Biochemist: How does a small helical protein hold a surface that mixes greasy side chains with flexible, charged ones? Here a 77-residue minibinder faces a bacterial MerR HTH regulatory family protein.

The target: MGRRHPDYRRIKLHRTYTIAELVGQFDVHANTIRKWRREGLETVDDRRPALFHGSTVRAFLTGRRESAKKPTGPGRIYCLPCREPKTPAGGMVDYRPETATGGKLEGLCPDCSRLIVRYVSRAQLPTITAGLDVQFTHA

The starting binder: HLELMLMAYKTLNIFRENDDLSDAQKYDLIRQADEIMDEYHRIVRTERLSDQERKALLSIYEVAKELKAEIEADLNQ

A model of the two together, with the target as the first chain:
């Protein structure tokens, strides 16, 4: 069945939409709209039927794409449980080499305390670890 | 289950830190995400797991599933 991205650029920013109108607008199943609600798409209010402001829908769909493709950036490591980049707890990481040219940075998420890992080349280390306290671990 | 977590981080890092992946590279990442999900299912069917281990593995599974969906969406642009 259709696996196309919704064309959020066609949505009118100053209009409200019902679920059925979004289904027709984006050619998606109503269950997709309900999934988007669970993922954070907000309604205009708590009344029935559920109404969505066009600007809110566009921002939601834009935010999902930008979040999915955003580079982690320097000094941060993506945390899988939190699903966003984090500055490692205490600004501290261990570097564990895996090859002559690269390895992994290991630290702790400041929010969930789990191990977070970023694979890096040795050439990129100074840039990626700017502002971090890096301990080199001998393999 | 450290190995599964590292596979997930590696797959994620490749996708998020490269803007110019070819379609072939994107299909490889989907295959890797499928491998992560398959290994998750094998582990939960065959091993005794603490509540902490179960939660951690589920997080890895959910991220792999979401990553696959994101890559598939990116392929359709």

Structural biologist: It presents helices 1 and 3 to the target's strands and loops. Every structure and binding change here is computed, with no measurement to confirm it.

Biochemist: With that binder as the reference, does its mutation p.Tyr9Ile improve binding, or is it a liability?

Structural biologist: It's a severe predicted liability. Tyr9, on helix 1, lies against target Leu80, Ile116 and Val117 and hydrogen-bonds to the Leu80 backbone. Isoleucine lacks the ring and hydroxyl that presumably make this fit, though the candidate has no reliable bound model.

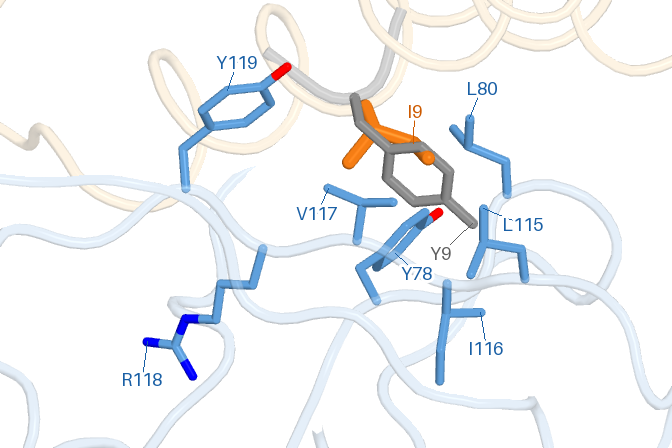
The p.Tyr9Ile site by target Leu80, Ile116 and Val117, with the old side chain gray, the new orange and target residues blue. Dashes in these pictures mark polar contacts in a single prediction; the discussion ignores those that don't recur across predictions.

Biochemist: Would p.Glu72Gln strengthen the binder's grip?

Structural biologist: No, predicted binding stays roughly where it was. Neither side chain keeps a target contact from this helix 3 position, so the charge probably matters little.

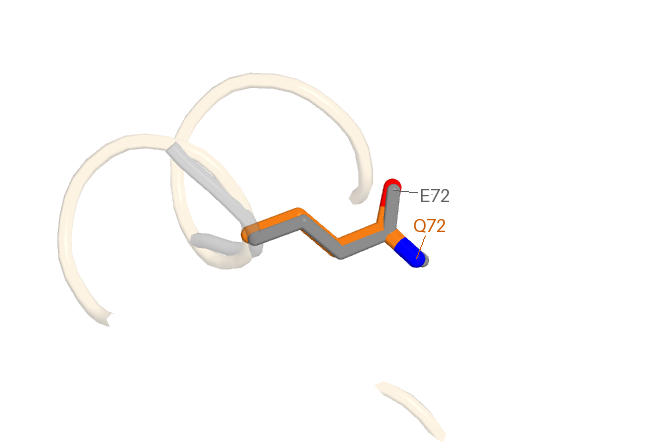
The p.Glu72Gln site, with no target residue near enough to draw.

Biochemist: Is binding preserved with p.Glu17Tyr?

Structural biologist: No, it's predicted to fall. Glu17, on helix 1, forms a salt bridge with target Arg118, which a neutral ring cannot do. That is a plausible cause, but the candidate's placement is uncertain.

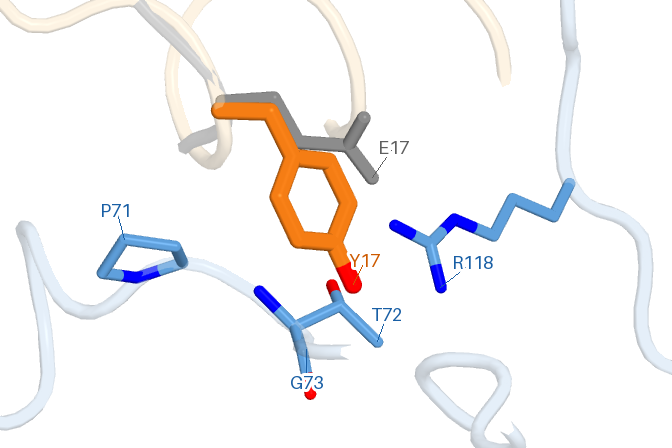
The p.Glu17Tyr site by target Thr72 and Arg118.

Biochemist: Does the p.Glu62Asp candidate bind less or more avidly than the reference?

Structural biologist: About equally, by prediction. Either acid only grazes target Arg83 from helix 3, so shortening the side chain seems to cost little.

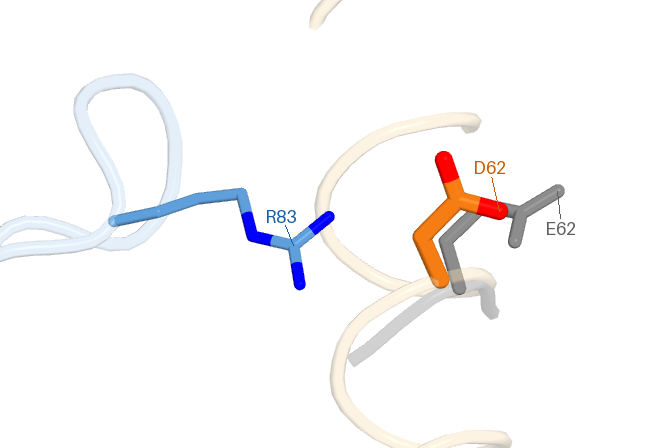
The p.Glu62Asp site by target Arg83.

Biochemist: Tell me if p.Tyr9Phe compromises binding.

Structural biologist: Yes, predicted binding is compromised. Phenylalanine keeps the ring but has no hydroxyl to offer the backbone of target Leu80. The loss is milder than with isoleucine, suggesting that both ring and hydroxyl contribute, although the new contacts are unresolved.

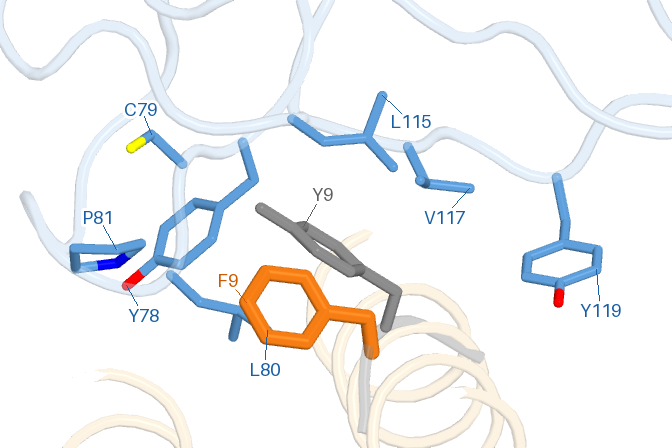
The p.Tyr9Phe site by target Leu80 and Val117.

Biochemist: Could p.Phe15Leu weaken the interaction?

Structural biologist: Yes, it's expected to weaken it greatly. Phe15, on helix 1, rests against target Lys69. A broad ring may support lysine's hydrocarbon stem better than leucine can, but no dependable arrangement emerges for this candidate.

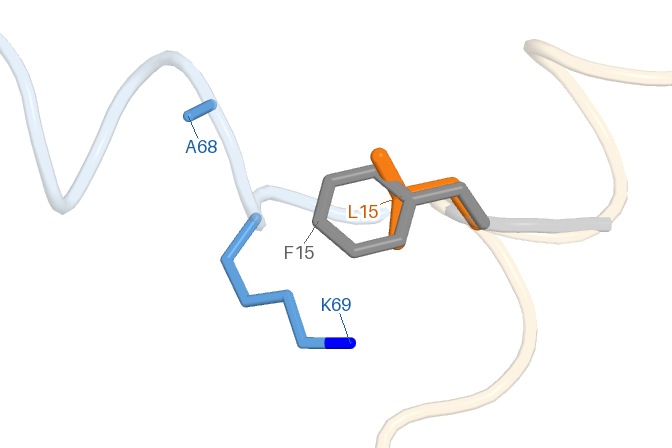
The p.Phe15Leu site by target Ala68 and Lys69.

Biochemist: Is p.Glu17Asp an improvement or a liability?

Structural biologist: A large predicted improvement, and it becomes the reference. Both acids form a salt bridge with target Arg118, so the contacts alone don't explain the gain. Aspartate is one methylene shorter and may give up less freedom in making the same pair.

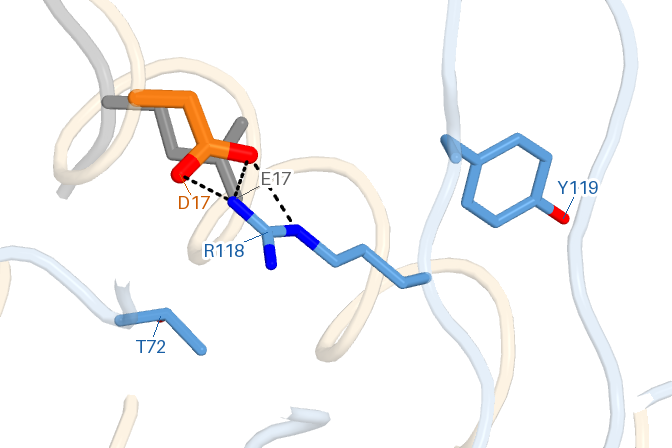
The p.Glu17Asp site by target Thr72, Arg118 and Tyr119.

Biochemist: Would p.Gln77Glu tighten the grip?

Structural biologist: No, computed binding is about level, so Gln77 stays. This terminal residue has no stable partner in the reference, whereas glutamate pairs with target Arg65 and Lys69, and binder Arg16 gains a hydrogen bond to target Thr72. Salt bridges at a mobile chain end may barely repay the cost of ordering it.

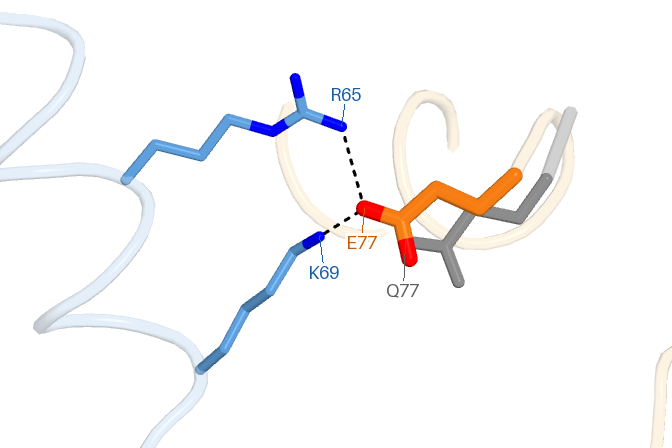
The p.Gln77Glu site by target Arg65 and Lys69.

Biochemist: Does binding hold up with p.Glu66Tyr?

Structural biologist: No, it's predicted to drop sharply. Glu66, on helix 3, forms a salt bridge with target Arg83; tyrosine merely brushes target Ala68. The binder shifts, perhaps to accommodate the rigid ring, and a new hydrogen bond from its Arg16 to target Thr72 doesn't compensate.

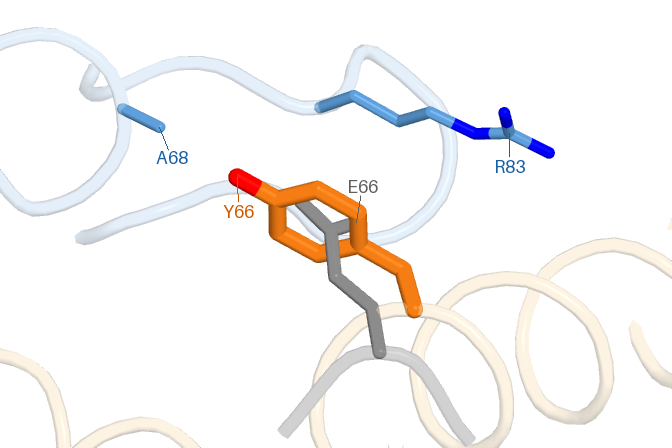
The p.Glu66Tyr site by target Ala68 and Arg83.

Biochemist: Is the p.Leu6Gly candidate less or more avid than the reference?

Structural biologist: Far less avid, in the prediction. Leu6, on helix 1, makes a hydrophobic contact with target Val117. Glycine removes that side chain and tends to loosen helices. Either effect could matter, and there is no trustworthy complex to separate them.

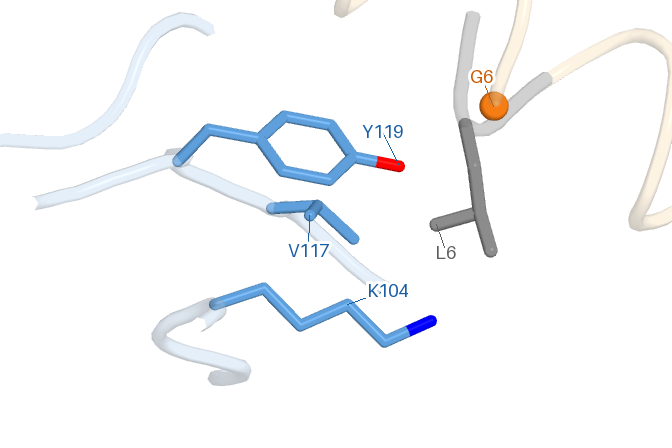
The p.Leu6Gly site by target Lys104, Val117 and Tyr119.

Biochemist: Tell me whether p.Arg16Asp compromises binding.

Structural biologist: No, modelled binding is essentially intact, and the reference stands. Arg16, on helix 1, hydrogen-bonds to the backbone of target Ala68 and Lys70, while aspartate only skims Lys69 and Thr72. The contacts don't explain why this charge reversal is tolerated.

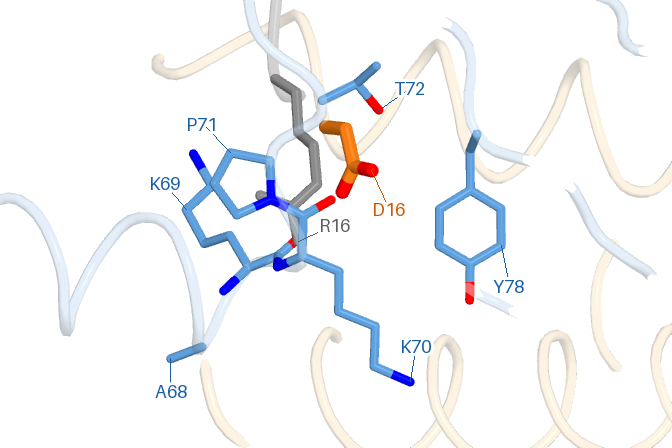
The p.Arg16Asp site by target Ala68, Lys69, Lys70 and Thr72.

Biochemist: Could p.Glu62Tyr weaken the interaction?

Structural biologist: Yes, weakening is predicted. In the current reference, binder Glu62 forms a salt bridge with target Arg83, which tyrosine hardly contacts. Since aspartate is tolerated in the starting binder, charge probably matters more here than length.

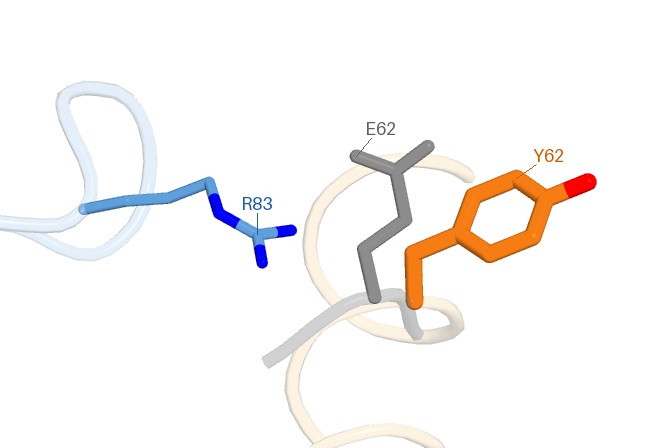
The p.Glu62Tyr site by target Arg83.

Biochemist: Does p.Leu6Asn help binding or hurt it?

Structural biologist: It's predicted to hurt. Leucine's packing against target Val117 gives way to glancing contacts with Lys104, Val117 and Tyr119. A polar amide is likely a poor partner for valine, though it costs less than glycine does.

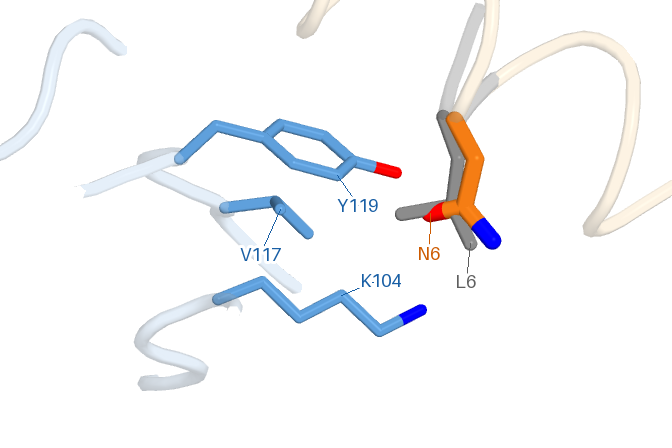
The p.Leu6Asn site by target Lys104, Val117 and Tyr119.

Biochemist: Would p.Ala69Glu strengthen the hold?

Structural biologist: No, the computed hold is much the same, so alanine stays. From helix 3, it grazes target His5, while glutamate grazes Pro6. Neither seems to engage the target enough to matter.

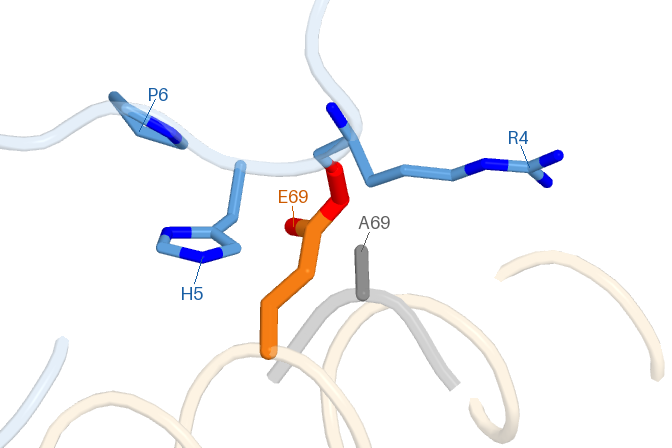
The p.Ala69Glu site by target Arg4, His5 and Pro6.

Biochemist: Is binding preserved in the p.Glu70Arg candidate?

Structural biologist: No, predicted binding is greatly reduced. Glu70, on helix 3, sits against target Ala68, just before Lys69 and Lys70. That positive loop may repel arginine, although the candidate cannot be placed with confidence.

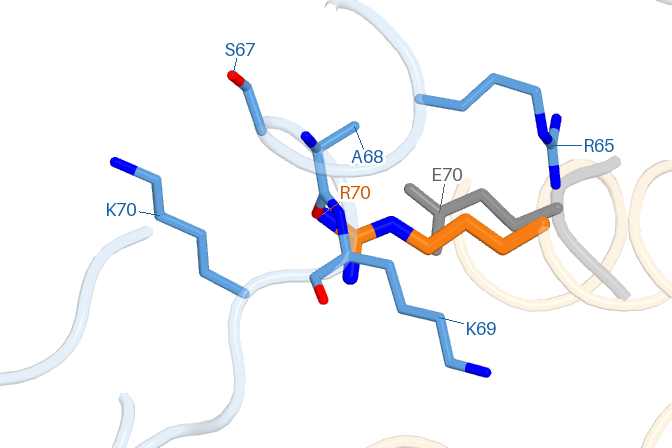
The p.Glu70Arg site by target Arg65, Ala68, Lys69 and Lys70.

Biochemist: Does p.Glu66Met make the binder less or more avid?

Structural biologist: More avid, by prediction, and it joins Asp17 in the reference. The salt bridge to target Arg83 gives way to a light touch on Tyr78, while binder Arg16 gains hydrogen bonds to target Thr72 and the Ser67 backbone. So that bridge looks dispensable, and flexible methionine may fit where tyrosine cannot.

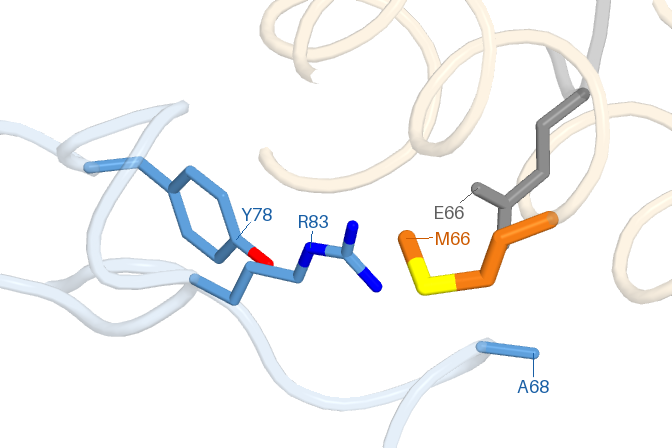
The p.Glu66Met site by target Ala68, Tyr78 and Arg83.

Biochemist: Tell me if p.Ala56Asp compromises binding.

Structural biologist: It doesn't; it's predicted to strengthen it, and the reference takes it on. Ala56, on helix 3, scarcely reaches target Arg114. Aspartate forms a salt bridge with it, and binder Gln52 now leans on the same arginine. Giving that charge a partner probably explains the gain.

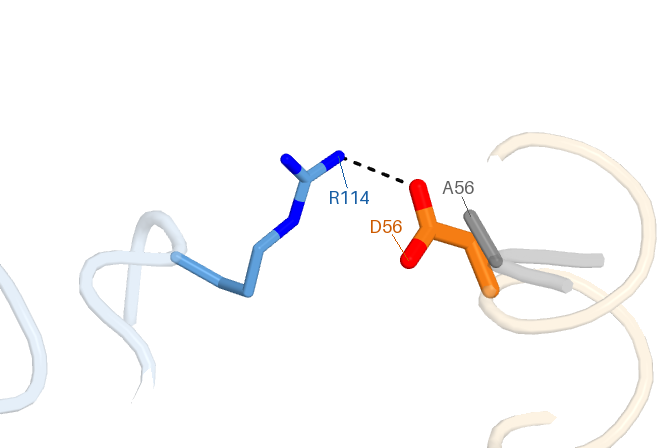
The p.Ala56Asp site by target Arg114.

Biochemist: Could p.Ser59Arg weaken the interaction?

Structural biologist: Yes, a large loss is expected. Ser59, on helix 3, lightly touches target Leu80 and Pro81, whereas arginine presses against Pro81. Closer contact need not help: a bulky, charged group may be costly beside this nonpolar patch.

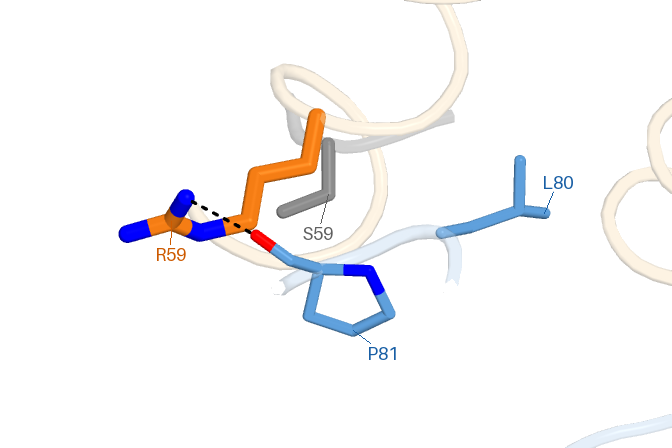
The p.Ser59Arg site by target Leu80 and Pro81.

Biochemist: On this reference, is p.Phe15Leu an improvement or a liability?

Structural biologist: A predicted liability again. Leucine loses the ring's contact with target Lys69, and the binder shifts. Its Arg16 lets go of target Thr72 and Tyr78, although its Leu6 picks up target Lys104. The ring may therefore help position helix 1.

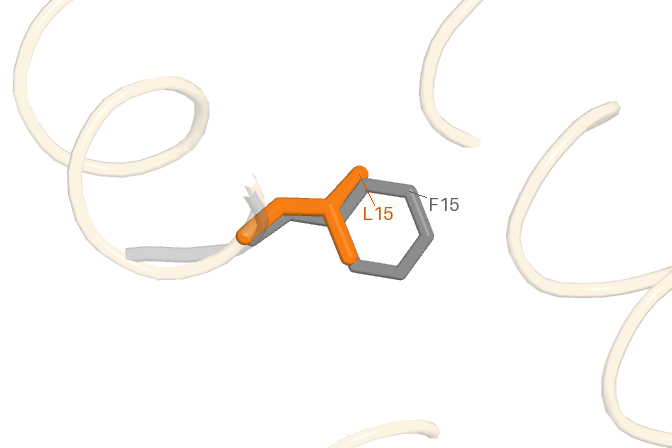
The p.Phe15Leu site, with no target residue within drawing distance.

Biochemist: Which design ranks highest overall?

Structural biologist: The p.Glu17Asp/p.Ala56Asp/p.Glu66Met candidate, with a confidently modelled interface and far better predicted binding than the start.

Its sequence: HLELMLMAYKTLNIFRDNDDLSDAQKYDLIRQADEIMDEYHRIVRTERLSDQERKDLLSIYEVAKMLKAEIEADLNQ

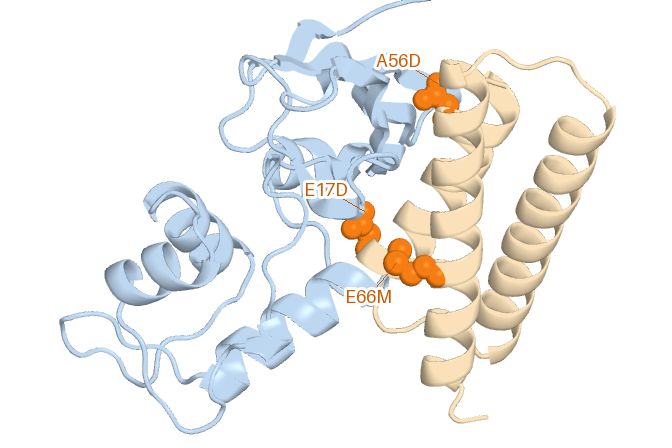
The whole complex, target pale blue and binder pale orange, with the p.Glu17Asp/p.Ala56Asp/p.Glu66Met side chains as orange spheres.

Biochemist: So what does this target want from a binder?

Structural biologist: On helix 1, the predictions favor hydrophobic Leu6 against target Val117, Tyr9 with both ring and hydroxyl at target Leu80, and aromatic Phe15 against target Lys69. Around these, they favor acids facing the target's arginines: a short Asp17 for Arg118, Asp56 for Arg114 and an acid at 62 for Arg83. At binder position 66, they prefer flexible methionine.

The mutations at binder positions 16, 69, 72 and 77 make little predicted difference, even where polar contacts come or go. The predictions disfavor glycine or a polar amide at 6, removing the rings at 9 or 15, tyrosine at 17, 62 or 66, and arginine at 59 or 70 against this already positive surface.